The target is a cytochrome c from Burkholderiales, or possibly one domain of it. The site is a mostly helical surface with adjoining loops, where nonpolar side chains lie among polar and charged ones.

Target sequence: MRRNKTARGQRGLAALFLLTALSLSVEANAQAGREKAAQCFTCHGADGIAKTPDAPNLAGQNEAYLVKAINDYKSGARKHEIMAMMTRNLSAAEIGQLAAYYSRIEIVVKVP

The binder is an antibody Fv with this starting sequence: VH: QVQLVQSGAEVKKPGASVKVSCKGSKYTFTYFSMHWVRQAPGQRLEWIGEIDTKNGKTKYNQKFKGRVTLTVDISASTAYMELSSLRSEDTAVYYCARSIRFAAVELDIWGQGTLVTVSS VL: DVVMTQSPLSLPVTPGEPASISCRSSQSLLDEGGVNYLNWYLQKPGQSPQLLIYGASFRFMGVPDRFSGSGSGTDFTLKISRVEAEDVGVYYCMQDLGLPYTFGQGTKVEIK

Predicted complex (target, then binder):
């Protein structure tokens, strides 16, 4: 009983520090993702709603799909002259940040 | 290599017109808008206008509206700038430069420039 | 028209030393989407301009990492951490938020 109370209290304090540390890390990664994604905003929008007729919306797309699509443009497995140019110099970490940014934009759907 | 190649230097009298060509090669011409920028001797760069190469829509610096006409020939991958009613202050190097259509104006490839000299 | 003002207009530098160029706009270049519509170009002697920085802070592909851009709104800075001989030329800022698109006066960087 005493040992369980102490372990519970220490796990509660450790969980609180882990949650705050994880929350700060998630916010720092989201900030880095937003800053990196700014180069995409003129076509795909800051909110992931495309500003140009030739670009798709990215808001709420599956994170794994976005990682794959970006890598496919970078490698040439998926052909698009402009997206190949925009993805050529992206690192794996940057691709992850872009995918996280856009996939985590919440969308609300109104079904007709 | 992606290139923009412009027509050669021109010498014109005041009141004449000039038409400068800019041929794009080794890229998809209709994915990029074409811009025109000039630089008079010792002066800053000055934006003249833009043409959307797919739909032919233009934007002009109002300073030149009425005297400048931008056109494209998609089949030749060539953009043209015509400047009329030339004055001595139009003496400048004229550049073409591309940007992605509908995007911010990030002029990533420039032509070599065309010197237009207007003298009496 | 949006007026772009650079300082200094002439910047003699010693190779290996840092350089800093200021660009100020008469209107904010930050749009509602969080994009700063500010680009930097270098015109080397006898050459056409070349893109260095777009969106205030993004290096164009192939641009060395000694070049960095910063700032937001109306106040922007281009920094060269260690100037090399090939960095000589005239540096221009350009705004692409509003018509007509406008350039700064240029900053001539030269070796002293």
């Amino acid at each position: 009983m005493r040992r369980n109370k102490t372990a519970r209290g220490q796990r509660g304090l450790a969980a609180l520090f882990l949650l705050t540390a994880l929350s700060l890390s998630v916010e720092a990664n989201a900030q880095a993702g937003r800053e990196k994604a700014a180069q995409c905003f003129t076509c795909h929008g800051a909110d992931g709603i495309a500003k140009t007729p030739d670009a798709p919306n990215l808001a709420g797309q599956n994170e794994a799909y976005l990682v794959k699509a970006i890598n496919d443009y970078k490698s040439g497995a998926r052909k698009h002259e402009i997206m190949a140019m925009m993805t050529r110099n992206l690192s794996a970490a940057e691709i992850g940040q872009l995918a996280a940014y856009y996939s985590r934009i919440e969308i609300v759907v109104k079904v007709p | 290599q992606v290139q923009l190649v412009q027509s050669g230097a021109e010498v014109k009298k005041p009141g004449a017109s000039v038409k400068v060509s800019c041929k794009g090669s080794k890229y998809t011409f209709t994915y990029f808008s074409m811009h025109w920028v000039r630089q008079a001797p010792g002066q800053r760069l000055e934006w003249i206008g833009e043409i959307d190469t797919k739909n032919g829509k233009t934007k002009y610096n109002q300073k030149f509206k009425g005297r400048v006409t931008l056109t494209v020939d998609i089949s030749a991958s060539t953009a043209y700038m015509e400047l009329s009613s030339l004055r001595s202050e139009d003496t400048a190097v004229y550049y073409c430069a591309r940007s992605i259509r509908f995007a911010a104006v990030e002029l990533d490839i420039w032509g070599q420039g065309t010197l237009v000299t207007v003298s009496s | 028209d949006v007026v772009m003002t650079q300082s200094p207009l002439s910047l003699p530098v010693t190779p290996g030393e840092p350089a800093s160029i200021s660009c100020r706009s008469s209107q904010s270049l930050l749009d509602e989407g969080g994009v700063n519509y500010l680009n930097w170009y270098l015109q080397k002697p006898g050459q056409s301009p070349q893109l260095l920085i777009y969106g205030a802070s993004f290096r164009f592909m192939g641009v060395p990492d000694r070049f960095s851009g910063s700032g937001s709104g109306t106040d922007f800075t281009l920094k060269i951490s260690r100037v090399e001989a090939e960095d000589v030329g005239v540096y221009y800022c350009m705004q692409d938020l509003g018509l007509p698109y406008t350039f700064g006066q240029g900053t001539k960087v030269e070796i002293k």

Binder residues carry H: or L: for the heavy or light chain and are numbered sequentially along each chain. Target residues have no prefix. At the start, the heavy chain meets E81, I82, M85, T42 and the T52 to D54 loop, while the light chain meets A38, Q39, F41, T42, M85 and R88.

All structures and binding changes here are computed, and none is confirmed by measurement. Each round mutates the working design, the best so far, and is compared with it.

## Round 1: H:F102I

H:F102, in CDR-H3, rests against the loop residues T52 and P53. What happens when branched isoleucine replaces its ring?

Result: Predicted affinity decreases, and phenylalanine stays. The variant has no reliable pose, so contacts cannot explain the loss, but hydrophobicity alone seems insufficient here.

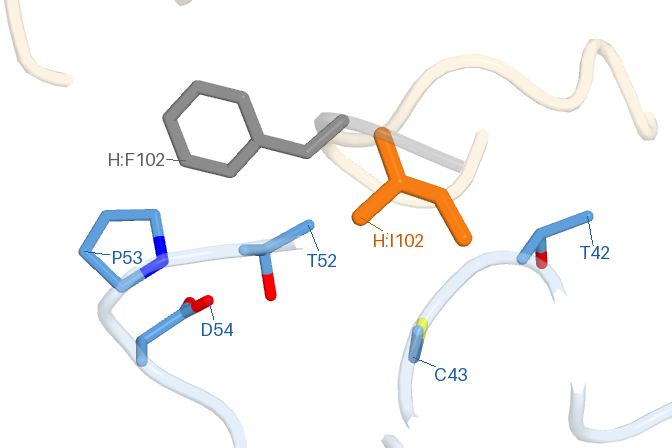
H:F102I near T52, P53 and D54, with the old side chain gray, the new one orange and target residues blue. Only one of the repeated predictions is pictured each time, with dashes for its possible hydrogen bonds; a bond that most other predictions lack is treated as absent in the text.

## Round 2: H:F102G

What if the same ring, lying on T52 and P53, is removed altogether by a change to glycine?

Result: Predicted affinity increases, and H:F102G enters the working design. Glycine only grazes T52, while L:V35 gains packing against T42. Since isoleucine does not help, the benefit may come from glycine's backbone freedom or its lack of bulk.

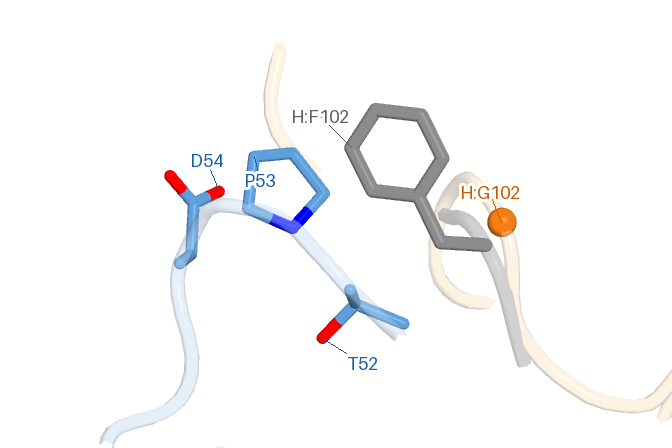
H:F102G beside T52, P53 and D54.

## Round 3: L:F60T

In CDR-L2, L:F60 lies against M85 and makes a backbone hydrogen bond to N89. How does small, polar threonine fare here?

Result: The mutation is predicted to weaken binding and is dropped. No dependable pose emerges, though threonine plausibly covers the nonpolar M85 less well than a ring does.

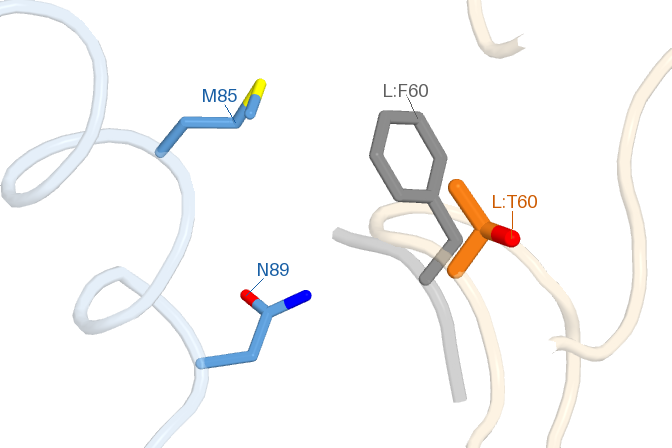
L:F60T with M85 and N89.

## Round 4: L:F58Y

L:F58, also in CDR-L2, sits on the helical residues A38 and Q39. Tyrosine keeps the ring and adds a hydroxyl. What does that addition do?

Result: Predicted affinity is far lower, so phenylalanine remains. The complex cannot be modelled with confidence. Perhaps the hydroxyl lacks room, or is buried without a hydrogen-bond partner.

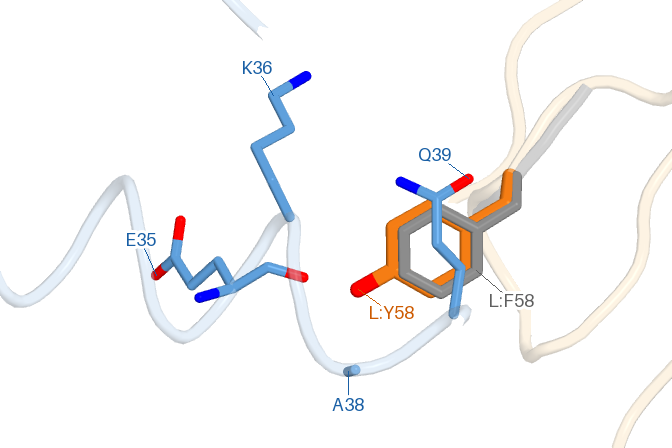
L:F58Y, laid onto the earlier design's pose, near E35, K36, A38 and Q39.

## Round 5: H:I100V

H:I100 in CDR-H3 nestles against I82 and M85. Valine is similarly branched but one carbon smaller. How much does that carbon matter?

Result: The mutation is predicted to be strongly deleterious and is not kept. With no trustworthy pose, we can only infer that valine is too short to fill this hydrophobic patch.

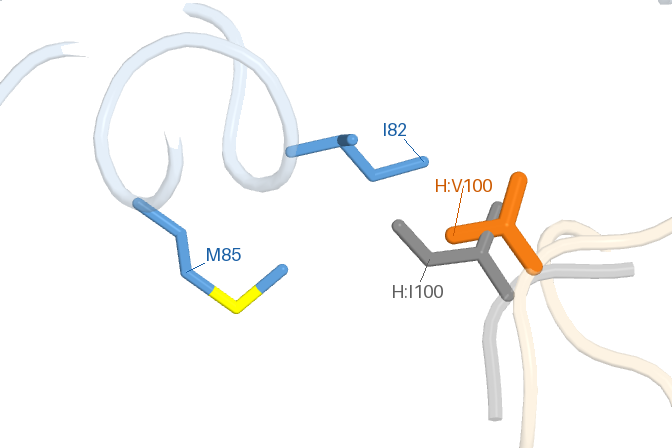
H:I100V next to I82 and M85.

## Round 6: H:D108Q

H:D108, at the base of CDR-H3, only brushes M85. What follows when longer, uncharged glutamine takes its place?

Result: Predicted affinity decreases sharply, and aspartate stays. The variant's placement is uncertain, and so light a contact does not explain the loss. The aspartate may help hold the loop in shape.

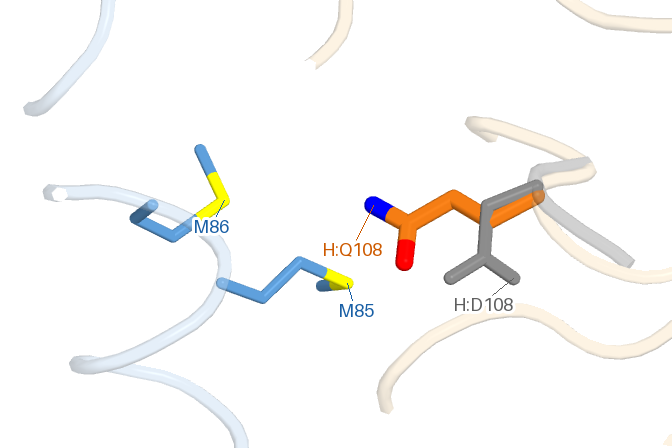
H:D108Q, laid onto the earlier design's pose, near M85 and M86.

## Round 7: L:F58T

Return to L:F58 and its packing against A38 and Q39. What does a smaller side chain, threonine, do here?

Result: It is predicted to weaken binding greatly and is set aside, again without a reliable pose. Taken with tyrosine, this suggests that the helix prefers a ring with no polar group.

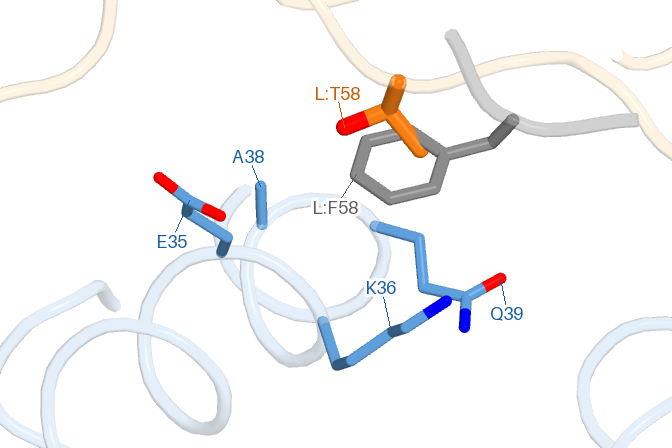
L:F58T alongside E35, K36, A38 and Q39.

## Round 8: L:R59F

L:R59 in CDR-L2 meets the target through a backbone hydrogen bond to N89. Does it matter if its charged side chain becomes phenylalanine?

Result: Predicted affinity is much lower, and arginine is retained. There is no credible pose to show why. Arginine may support the loop conformation that presents L:F58 and L:F60 to the target.

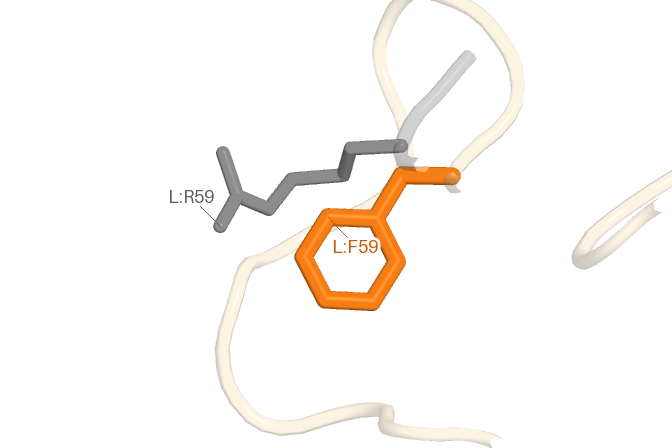
L:R59F, with no target residue close enough to be drawn.

## Round 9: L:G33D

L:G33 in CDR-L1 makes only glancing contact with R34, F41 and A46. What happens when aspartate puts a negative charge there?

Result: Predicted affinity increases greatly, and L:G33D is carried forward. The aspartate forms a salt bridge with K51, makes a backbone hydrogen bond to R34 and packs against A46. Elsewhere, L:V35 loses its packing with T42 and L:Y54 its hydrogen bond to Q39. Matching an acid to this basic part of the site probably outweighs those losses.

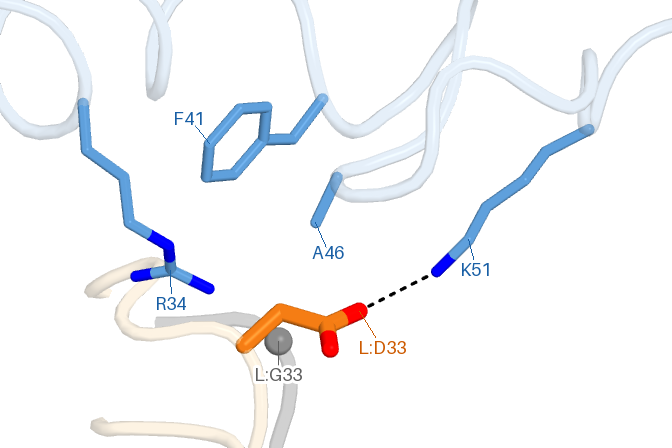
L:G33D among R34, F41, A46 and K51.

## Round 10: H:A104Y

H:A104 in CDR-H3 sits against T42. How does the much larger tyrosine compare?

Result: The mutation is predicted to be deleterious, so alanine stays. Tyrosine still contacts T42, and H:A103 now does too. These contacts do not explain the decline, though accommodating the ring may strain the loop.

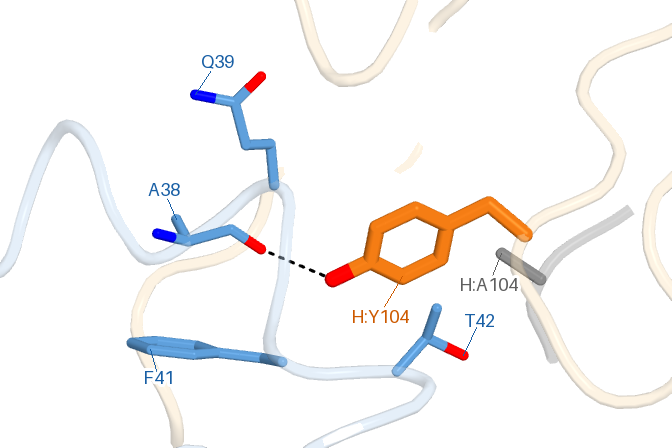
H:A104Y near A38, Q39, F41 and T42.

## Round 11: H:R98I

H:R98, where CDR-H3 begins, hardly reaches M85. What comes of exchanging it for nonpolar isoleucine?

Result: Predicted affinity decreases steeply, and the mutation is discarded. No pose is convincing. In many antibodies this arginine pairs with the aspartate across the loop's base, here H:D108, so the cost may be a lost internal brace.

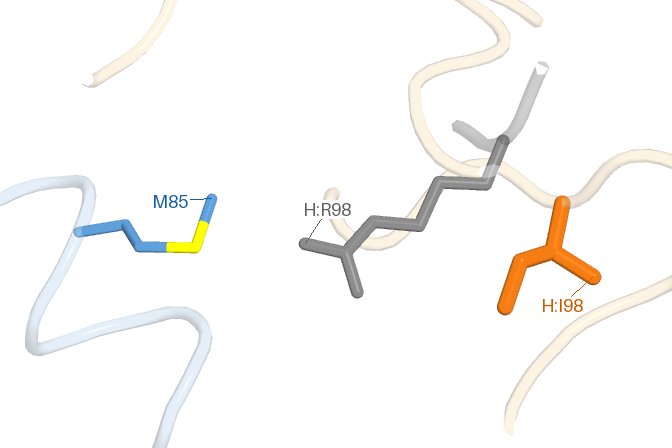
H:R98I beside M85.

## Round 12: H:E106F

H:E106, further along CDR-H3, touches T42 only lightly. What if an aromatic ring replaces this acid?

Result: The mutation is predicted to strengthen binding and joins the working design. H:F106 packs against M86, and packing is also gained between L:Y54 and M86 and between H:I100 and M85. A ring likely suits this methionine-rich surface better than a carboxylate, which is costly to remove from water.

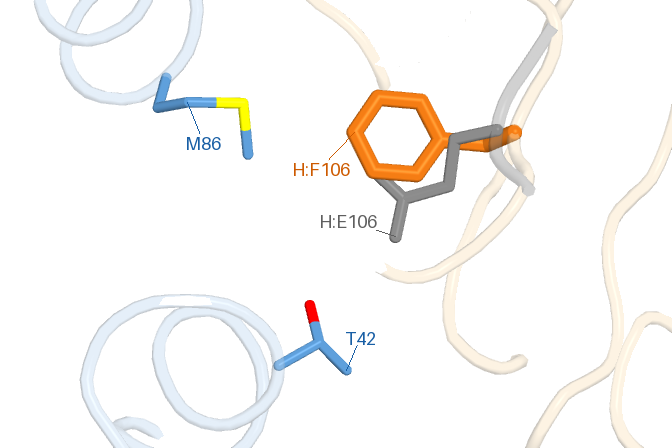
H:E106F with T42 and M86.

## Round 13: H:D108I

In the working design, H:D108 now packs against M85. How does hydrophobic isoleucine fare beside that methionine?

Result: Predicted affinity is far lower, and aspartate remains. Isoleucine keeps the M85 contact, H:R98 gains a salt bridge to E81, and L:Y54 gains packing with Q39. However, E81 loses its hydrogen bonds to H:T28 and its packing with H:Y31. Glutamine and isoleucine both remove the charge, which fits the idea that this aspartate holds H:R98 and the loop in place.

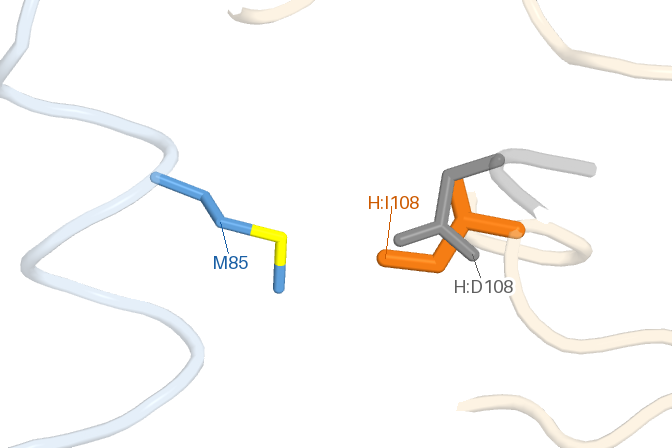
H:D108I next to M85.

## Round 14: H:Y31S

H:Y31 in CDR-H1 leans on E81 and I82. What is the effect of shrinking it to serine?

Result: The mutation is predicted to be roughly neutral, and the working design keeps tyrosine. Serine only skims those two residues, which suggests that the ring's packing brings little net benefit.

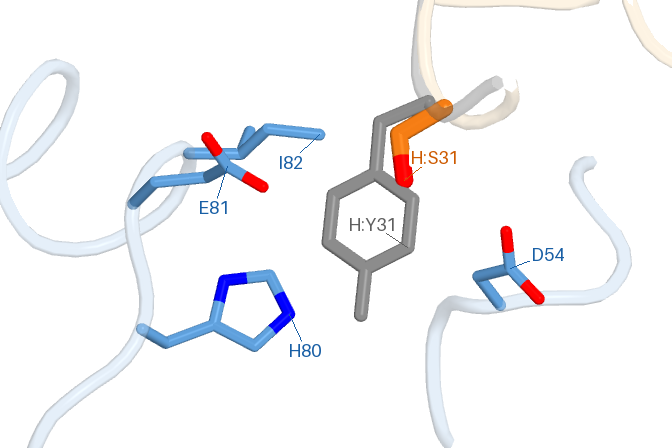
H:Y31S near D54, H80, E81 and I82.

## Round 15: H:Y27W

H:Y27, also in CDR-H1, has a faint contact with E81. Does the larger ring system of tryptophan change anything?

Result: Predicted affinity is about the same, and tyrosine stays. Tryptophan's contact with E81 is just as slight, probably because this position lies at the rim of the interface.

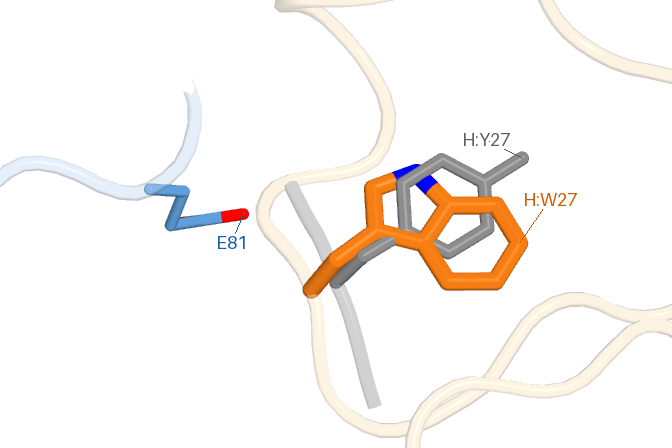
H:Y27W beside E81.

## Round 16: H:I100Y

Consider H:I100 again, seated against I82 and M85. What happens when it grows into tyrosine?

Result: Predicted affinity decreases, and isoleucine is kept. Tyrosine holds on to I82 but trades M85 for C43. As in round 13, E81 gains a salt bridge with H:R98 and loses its contacts with H:T28 and H:Y31. Together with valine, this suggests a spot closely matched to isoleucine's size and shape.

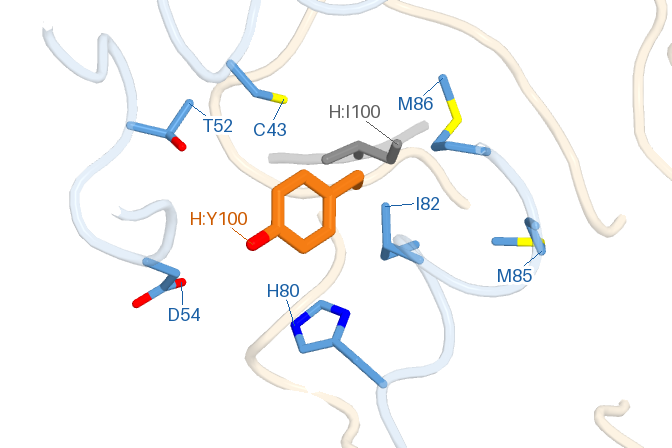
H:I100Y among C43, H80, I82, M85 and M86.

## What the predictions favor

The best design overall is H:F102G + H:E106F + L:G33D, with a confidently modelled interface and much higher predicted affinity than the start.

Final sequence: VH: QVQLVQSGAEVKKPGASVKVSCKGSKYTFTYFSMHWVRQAPGQRLEWIGEIDTKNGKTKYNQKFKGRVTLTVDISASTAYMELSSLRSEDTAVYYCARSIRGAAVFLDIWGQGTLVTVSS VL: DVVMTQSPLSLPVTPGEPASISCRSSQSLLDEDGVNYLNWYLQKPGQSPQLLIYGASFRFMGVPDRFSGSGSGTDFTLKISRVEAEDVGVYYCMQDLGLPYTFGQGTKVEIK

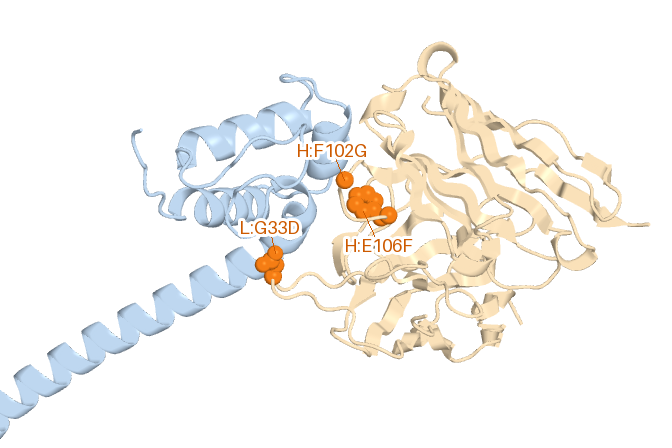
The whole final complex, with the target pale blue, the binder pale orange and side chains that differ from the start as orange spheres.

The predictions favor nonpolar cover for I82, M85 and M86: isoleucine at H:100 and phenylalanine at H:106 and L:60, with further contacts from H:F32, L:Y54 and L:M61. Along the helix from A38 to T42, they favor phenylalanine at L:58 and a small alanine at H:104, accompanied by L:V35 and L:Y37. At H:102, glycine is preferred to either hydrophobic side chain tried.

Among the polar contacts, the predictions favor aspartate at L:33, within reach of K51. The final model also has H:T28 hydrogen bonded to E81, and backbone hydrogen bonds linking L:R59 and L:F60 to N89. H:27 and H:31 tolerate the replacements tried.

The changes to avoid are resizing H:I100, adding bulk at H:104, making L:F58 or L:F60 more polar, and removing the charge from H:R98, H:D108 or L:R59. Those charged side chains may serve this target mainly by shaping the loops that meet it.